Side-chain swaps in a minibinder against an RNase H type-1 domain-containing protein

The target was an RNase H type-1 domain-containing protein from a candidate division Zixibacteria bacterium.

Target sequence: MKLYFYGKCFETLNDRPGKGVISIMLPDLGVIYRTQFEGNQRECEYTAAIMAVKFVEKNKEMLSKQKIQLLSDASQLIEEVNHNAPVSARDKVYRDTVLMYLRKFEMTLSWIPRAENRAAGLVPDLPALKLKLDLDFDFGQKGNDSALGSKGGESDMFRTD

Starting binder: MKKEKLPVMVQDKDDPDKFTPQELEVEVDEDGNSVNLFVRPDAKVSVVDGEIYVQIGNKVFIL

Co-folded model of the target and the binder:
């Protein structure tokens, strides 16, 4: 089963959080699920990935016999998750969460070009459903210290994002 | 809680790039997130306690 995810911040000026979108596409179900999300580019990408893996958790009994392949054009995220590329202390919590779900549900994560990302479509200019979604998740874990905890390394980690 | 008629985009059977709005009566949370939902033509959608259920045949999925 293929599951596409996409996150985009449309207001990228000065790299602060702005208006964006997160989306998943489930071609075997014929479903596109998309919501507006306020965040920077990295937050949009990781929140979309987490929305994708939480879908699998919510539906684990229906999907227990399925091999699930996550697909996105979020190249930096995929390098951080698949190949242990350096990640900021903040983004490490996101990365470790995605890794936990990949292991727990035996999912794979693969890069695709933007043109092939079926979650990255135009949003129609139509009224949207107003629903209370669980887009916040608890990052209350501590002790996920990486080998990057050297003197002053935390500020350097934020810069190497 | 108030109910409003809001669109779900239903894919055309013959054109995978064509979607038409169908109204779904849902309980609306004015403080909730704005969600766009696109579904295959045989999908049945319901919203219960802010969760979206998509039924396809005898299978039910939670978004």
């Amino acid at each position: 089963m293929k599951l596409y995810f996409y996150g985009k911040c449309f207001e990228t000026l000065n790299d602060r959080p702005g208006k964006g979108v997160i989306s998943i596409m489930l071609p075997d179900l014929g479903v596109i699920y998309r919501t507006q999300f306020e965040g920077n580019q990295r937050e949009c990408e990781y929140t979309a990935a987490i929305m994708a893996v939480k879908f699998v958790e919510k539906n684990k009994e229906m999907l227990s016999k399925q091999k699930i392949q996550l697909l996105s054009d979020a190249s930096q995220l995929i390098e951080e998750v698949n190949h242990n590329a350096p990640v900021s202390a903040r983004d490490k919590v996101y990365r470790d969460t995605v890794l936990m779900y990949l292991r727990k549900f035996e999912m794979t994560l693969s890069w695709i070009p933007r043109a092939e990302n079926r979650a990255a479509g135009l949003v129609p200019d139509l009224p949207a459903l107003k629903l209370k979604l669980d887009l916040d998740f608890d990052f209350g874990q501590k002790g996920n210290d990486s080998a990057l905890g050297s003197k002053g390394g935390e500020s350097d980690m934020f810069r190497t994002d | 809680m108030k109910k409003e008629k809001l669109p779900v985009m239903v894919q055309d059977k013959d054109d995978p790039d064509k979607f038409t709005p169908q109204e779904l009566e849902v309980e609306v949370d004015e403080d909730g997130n704005s969600v766009n939902l696109f579904v295959r033509p045989d999908a049945k959608v319901s919203v219960v306690d802010g969760e979206i259920y998509v039924q396809i045949g005898n299978k039910v999925f939670i978004l």

However plausible, the structures and binding effects here were all computed, not measured.

The first mutant was L6M+D29P+F61W. Binder L6 had touched target L129, D29 target K130 and K132, and F61 target L29, F55, N59 and M62. It was flagged as probably tighter than the start in the prediction, and became the incumbent. M6 added target K130, P29 lay against target K130 through K132, and W61 added target M1 and L63. The larger ring plausibly covered that hydrophobic patch better, though no swap was isolated.

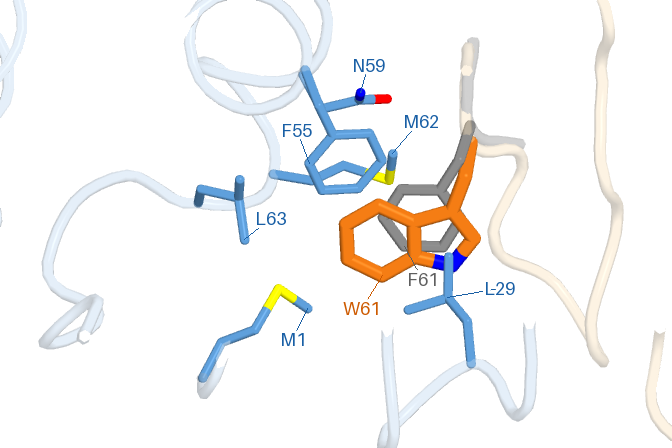
F61W among target M1, L29, F55, M62 and L63, with the old side chain gray, the new orange and target residues blue. Throughout, dashed lines are the polar contacts of just the one model drawn; the discussion ignores those that don't recur across predictions.

In E30W+F38Y, binder E30 had hydrogen-bonded through its backbone to target K130, while F38 had paired backbones with target I32 and touched target P124 and L126. Basically, the swaps pushed predicted binding sharply downward. No reliable pose emerged, so contacts could not explain why.

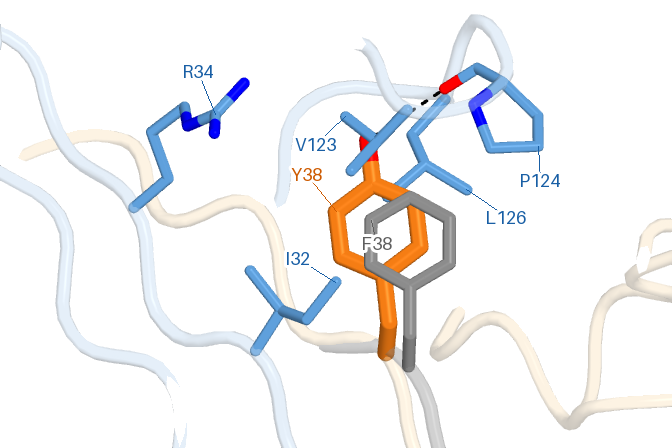
F38Y near target I32, P124 and L126.

For S34I+V35F+G50D, binder S34 had bonded to target T35, V35 had paired backbones with target L129 amid target Y33, L131 and L133, and G50 had grazed target L131 and K132. Binding-wise, the variant was predicted to be badly impaired. I34 kept its bond and D50 made no lasting contact, but F35 lost the pairing and both other leucines, suggesting the ring was too bulky.

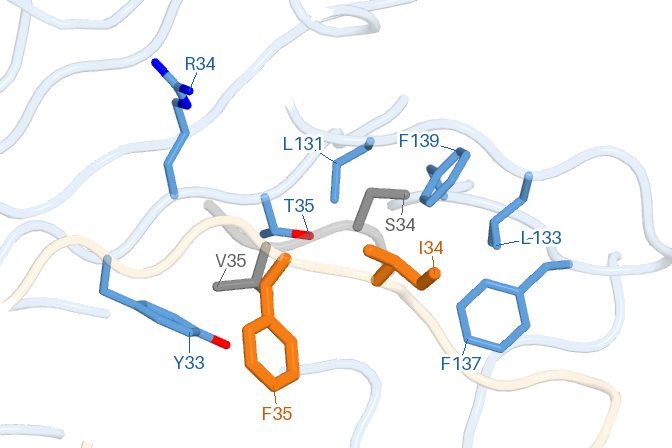
V35F+S34I near target Y33, T35, L131 and L133, with the old binder overlaid on the new pose.

Next came V26F+S34Y. Binder V26 had only brushed target L129 through L131, and S34 had offered its backbone bond to target T35. The mutant was flagged as probably tighter in the model and became the incumbent. F26 settled against target L129 and L131, while Y34 kept the bond and added target A128 and K130. Both rings seemed to reach surface the smaller residues had left uncovered.

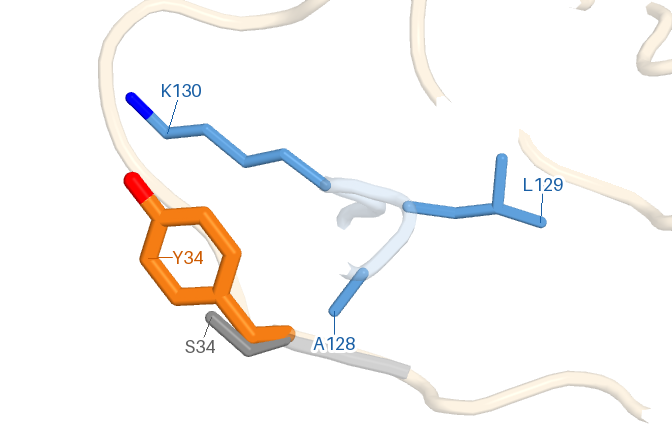
S34Y beside target A128, L129 and K130.

In D31Q+F38V+V39F, binder F38 had rested on target I32 and L126, while D31 had skimmed target K130 and K132, and V39 target G30 and V31. Basically, this drove computed binding far downward. The pose was too uncertain to reveal a cause.

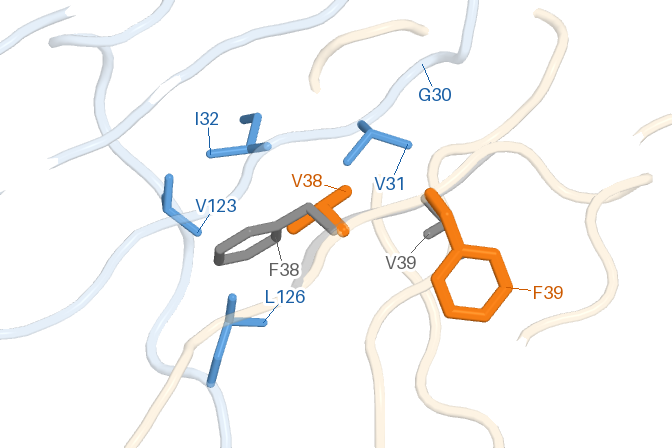
F38V+V39F near target G30, V31, I32 and L126.

For N33S+L37M+I62T, binder N33 had hydrogen-bonded to the backbone of target L131 and L133, L37 had touched target L129, and I62 target K58 and N59. Binding-wise, the modelled variant was severely impaired. The pose shifted, and S33 and M37 retained only glancing contacts, although T62 kept its partners. Serine was perhaps too short to replace the asparagine amide.

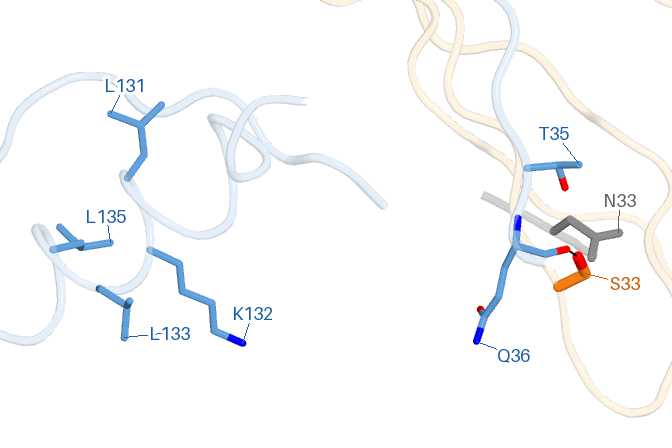
N33S near target T35, Q36, L131 and L133.

M9F+I52Y+I56F followed. Binder M9 had touched target L126, I52 target Y33 and L131, and I56 target L29. The prediction flagged it as probably much looser than the incumbent. F9 kept its partner and F56 lost its own. Y52 gained a bond to the target K130 backbone but left target Y33, and may have crowded binder F26 and V47, which both lost target L131.

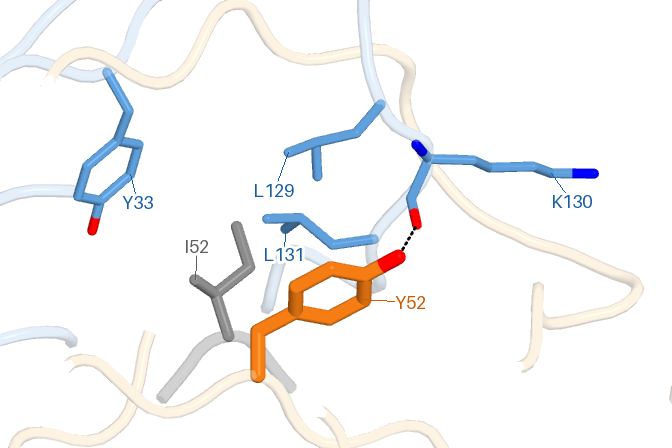
I52Y among target Y33, L129, K130 and L131.

F19Y+S46Q+N58D changed binder residues that had no stable hold on the target. Basically, the swaps pushed predicted binding upward, and this mutant became the incumbent. Y19 just grazed target I32, while Q46 and D58 stayed uninvolved, so the contacts did not explain the gain.

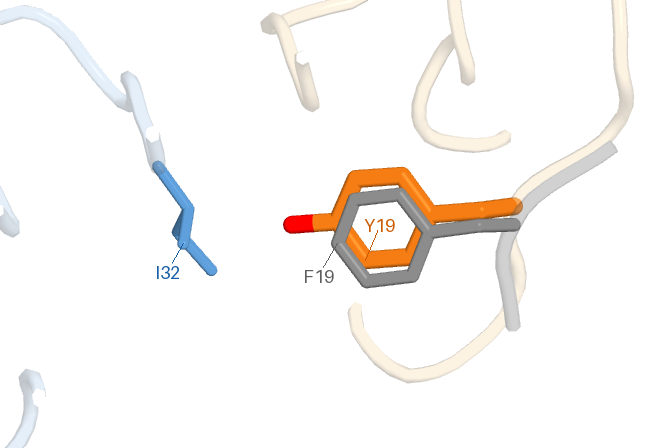
F19Y near target I32.

In N36I+K44E, binder N36 had paired backbones with target R34 and bonded through its side chain to the target L126 backbone; K44 had no regular partner. Binding-wise, the variant was computed to be heavily impaired. I36 kept only the pairing, and binder V28 and P29 lost target K130. The missing amide was a likely cause, since an isoleucine side chain cannot hydrogen-bond.

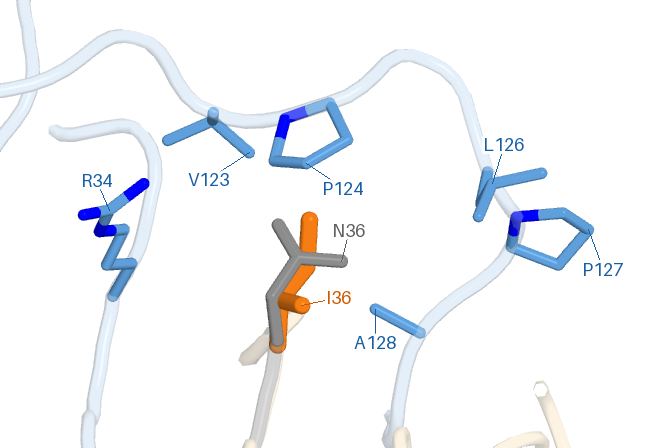
N36I near target R34 and L126.

N36E+F38Y+I56V changed that same bridging asparagine, along with binder F38, which had touched target I32 and P124, and I56, which had touched target L29. It was flagged as probably far looser in the model. The pose moved, E36 lost target L126, Y38 lost target P124, and V56 scarcely reached target L29. Glutamate's carboxylate cannot donate a hydrogen bond, which may have contributed.

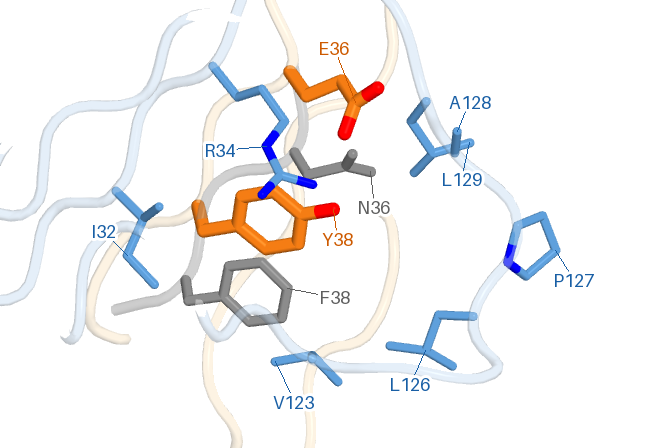
N36E+F38Y near target I32, R34 and L126.

For V28I+V60A+L63I, binder V28 had touched target K130, V60 had brushed target N59 and M62, and L63 had rested on target V31 and F55. Basically, expected binding went steeply downward. I28 and A60 kept similar contacts, but I63 traded target V31 for Y33, and binder P29 lost target K130. Branching nearer the backbone possibly suited position 63 poorly.

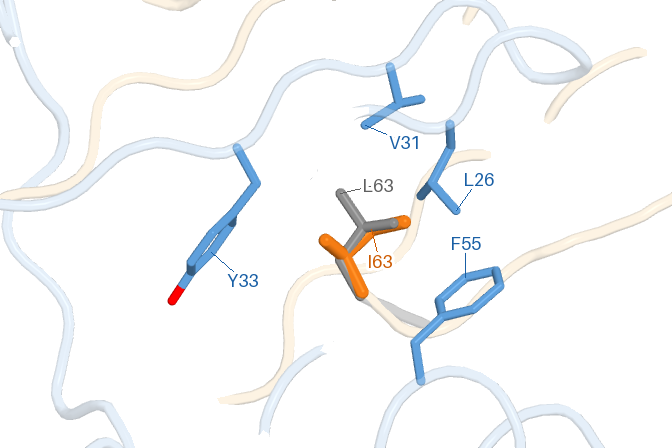
L63I among target V31, Y33 and F55.

N36A+W61F replaced the binder's bridge between target R34 and L126 and the tryptophan on the patch around target F55. Binding-wise, the prediction was a greatly impaired variant. A36 lost the bond to target L126, and F61 lost target M1 while keeping its other partners. Either loss could have mattered.

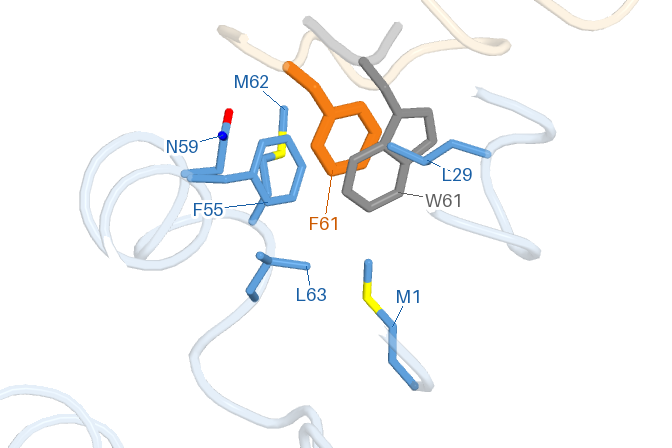
W61F among target M1, L29, F55, M62 and L63.

In N33F+Y34W, binder N33 had bonded to target L131 and L133, and Y34 had covered target A128 and K130. The calculation flagged it as probably much looser than the incumbent. F33 lost both bonds and touched target L135 instead, while W34 lost target A128. As with serine, removing the amide at position 33 looked costly.

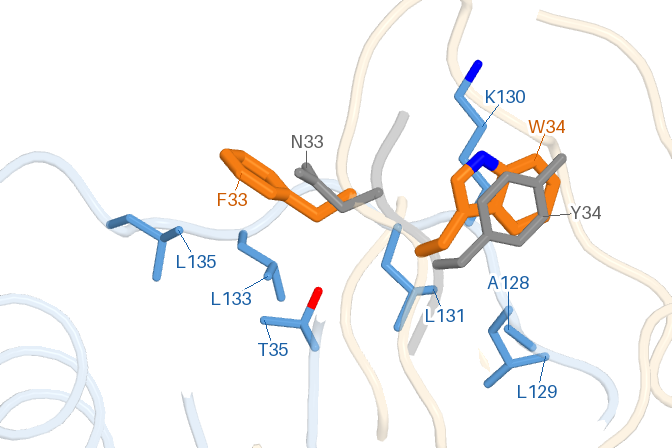
N33F+Y34W near target A128, K130, L133 and L135.

For P7H+K59S+I62L, binder P7 had lain against target P127 and A128, K59 against target M62, and I62 against target K58. Basically, these swaps sent modelled binding far downward. L62 preserved its contacts, but H7 and S59 only skimmed their partners, suggesting lost nonpolar contact from the proline ring and the long lysine chain.

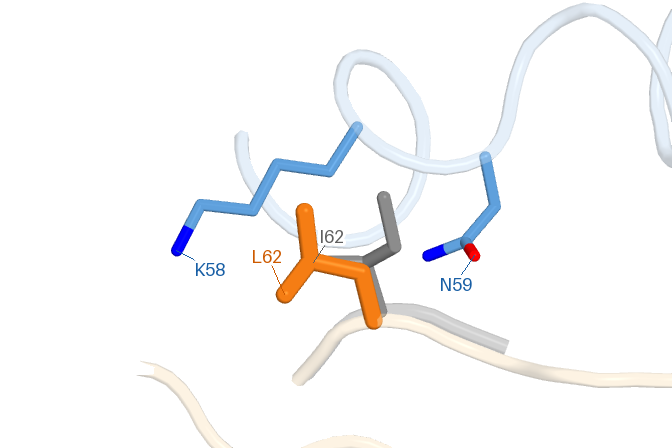
I62L beside target K58 and N59.

In E30D+E51Y, the binder E30 backbone had bonded to target K130, and E51 had grazed target K58. Binding-wise, the variant was predicted to be strongly impaired. Neither new residue held a contact, and binder P29 and N33 lost bonds to target K130 and L133, respectively. Aspartate may have reshaped that binder loop despite keeping the charge.

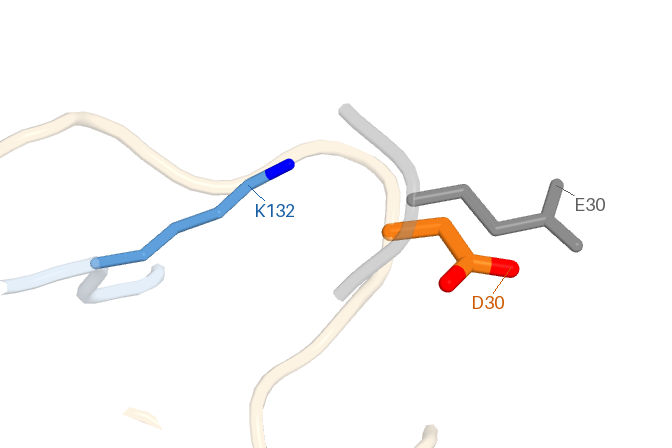
E30D near target K132, with the old binder overlaid on the new pose.

With F26E+P29D+N36V, binder F26 had covered target L129 and L131, P29 had engaged target K130 and L131, and N36 had bridged target R34 and L126. It was flagged as probably far looser in the prediction. The pose shifted, E26 and D29 disengaged, and V36 kept only its backbone pairing. Charges beside the target leucines were presumably unwelcome, and the amide was again missing.

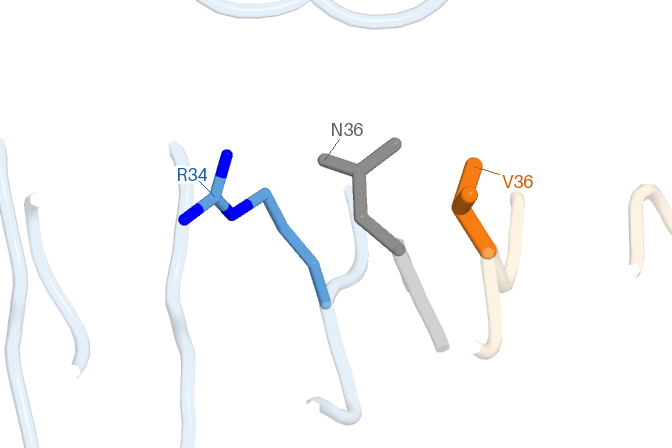
N36V beside target R34, with the old binder overlaid on the new pose.

In E30T+K59R+L63V, binder E30 had bonded to target K130, K59 had touched target M62, and L63 had touched target V31 and F55 while bonding to target K58. Basically, the swaps pushed predicted binding downward. T30 and R59 kept their contacts, but V63 touched only target Y33, so leucine's reach again appeared useful.

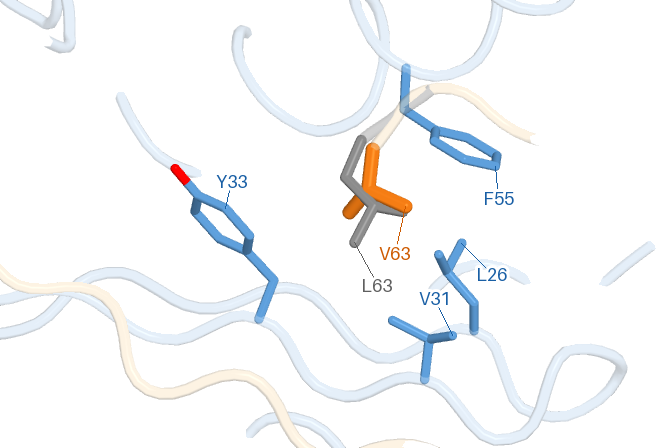
L63V among target V31, Y33 and F55.

The best design overall carried L6M+F19Y+V26F+D29P+S34Y+S46Q+N58D+F61W. It was predicted to bind far better than the start, with a confidently modelled interface.

Final binder: MKKEKMPVMVQDKDDPDKYTPQELEFEVPEDGNYVNLFVRPDAKVQVVDGEIYVQIGDKVWIL

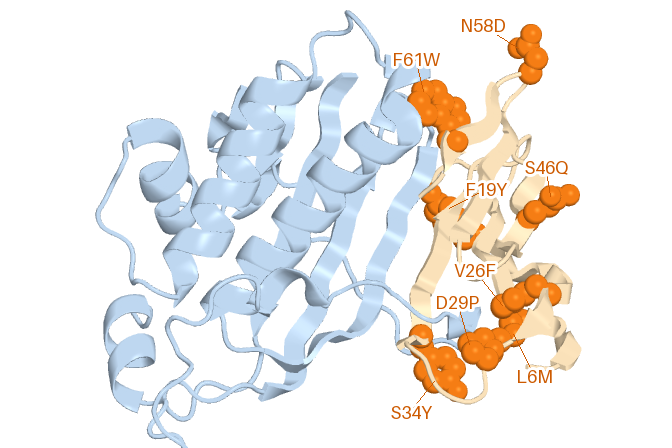
The final complex, with the target pale blue, the binder pale orange and side chains differing from the start as orange spheres.

The predictions favored a binder whose residues 33 to 40 hydrogen-bonded to two target stretches, G30 to T35 and L126 to L133. There they preferred asparagine amides at binder positions 33 and 36, a compact valine at 35 and phenylalanine at 38. Around target P127 to L131, they favored nonpolar contact from binder M6, P7, P29 and I52, with aromatic rings at 26 and 34. The patch around target F55 appeared to suit tryptophan at binder position 61 and leucine at 63.

The predictions disfavored mutants that removed either amide, put rings at binder positions 35 or 52, placed acids at 26 and 29, shortened E30 to aspartate, or replaced F38 or L63. Every mutant combined swaps, so each single-position preference remained an inference.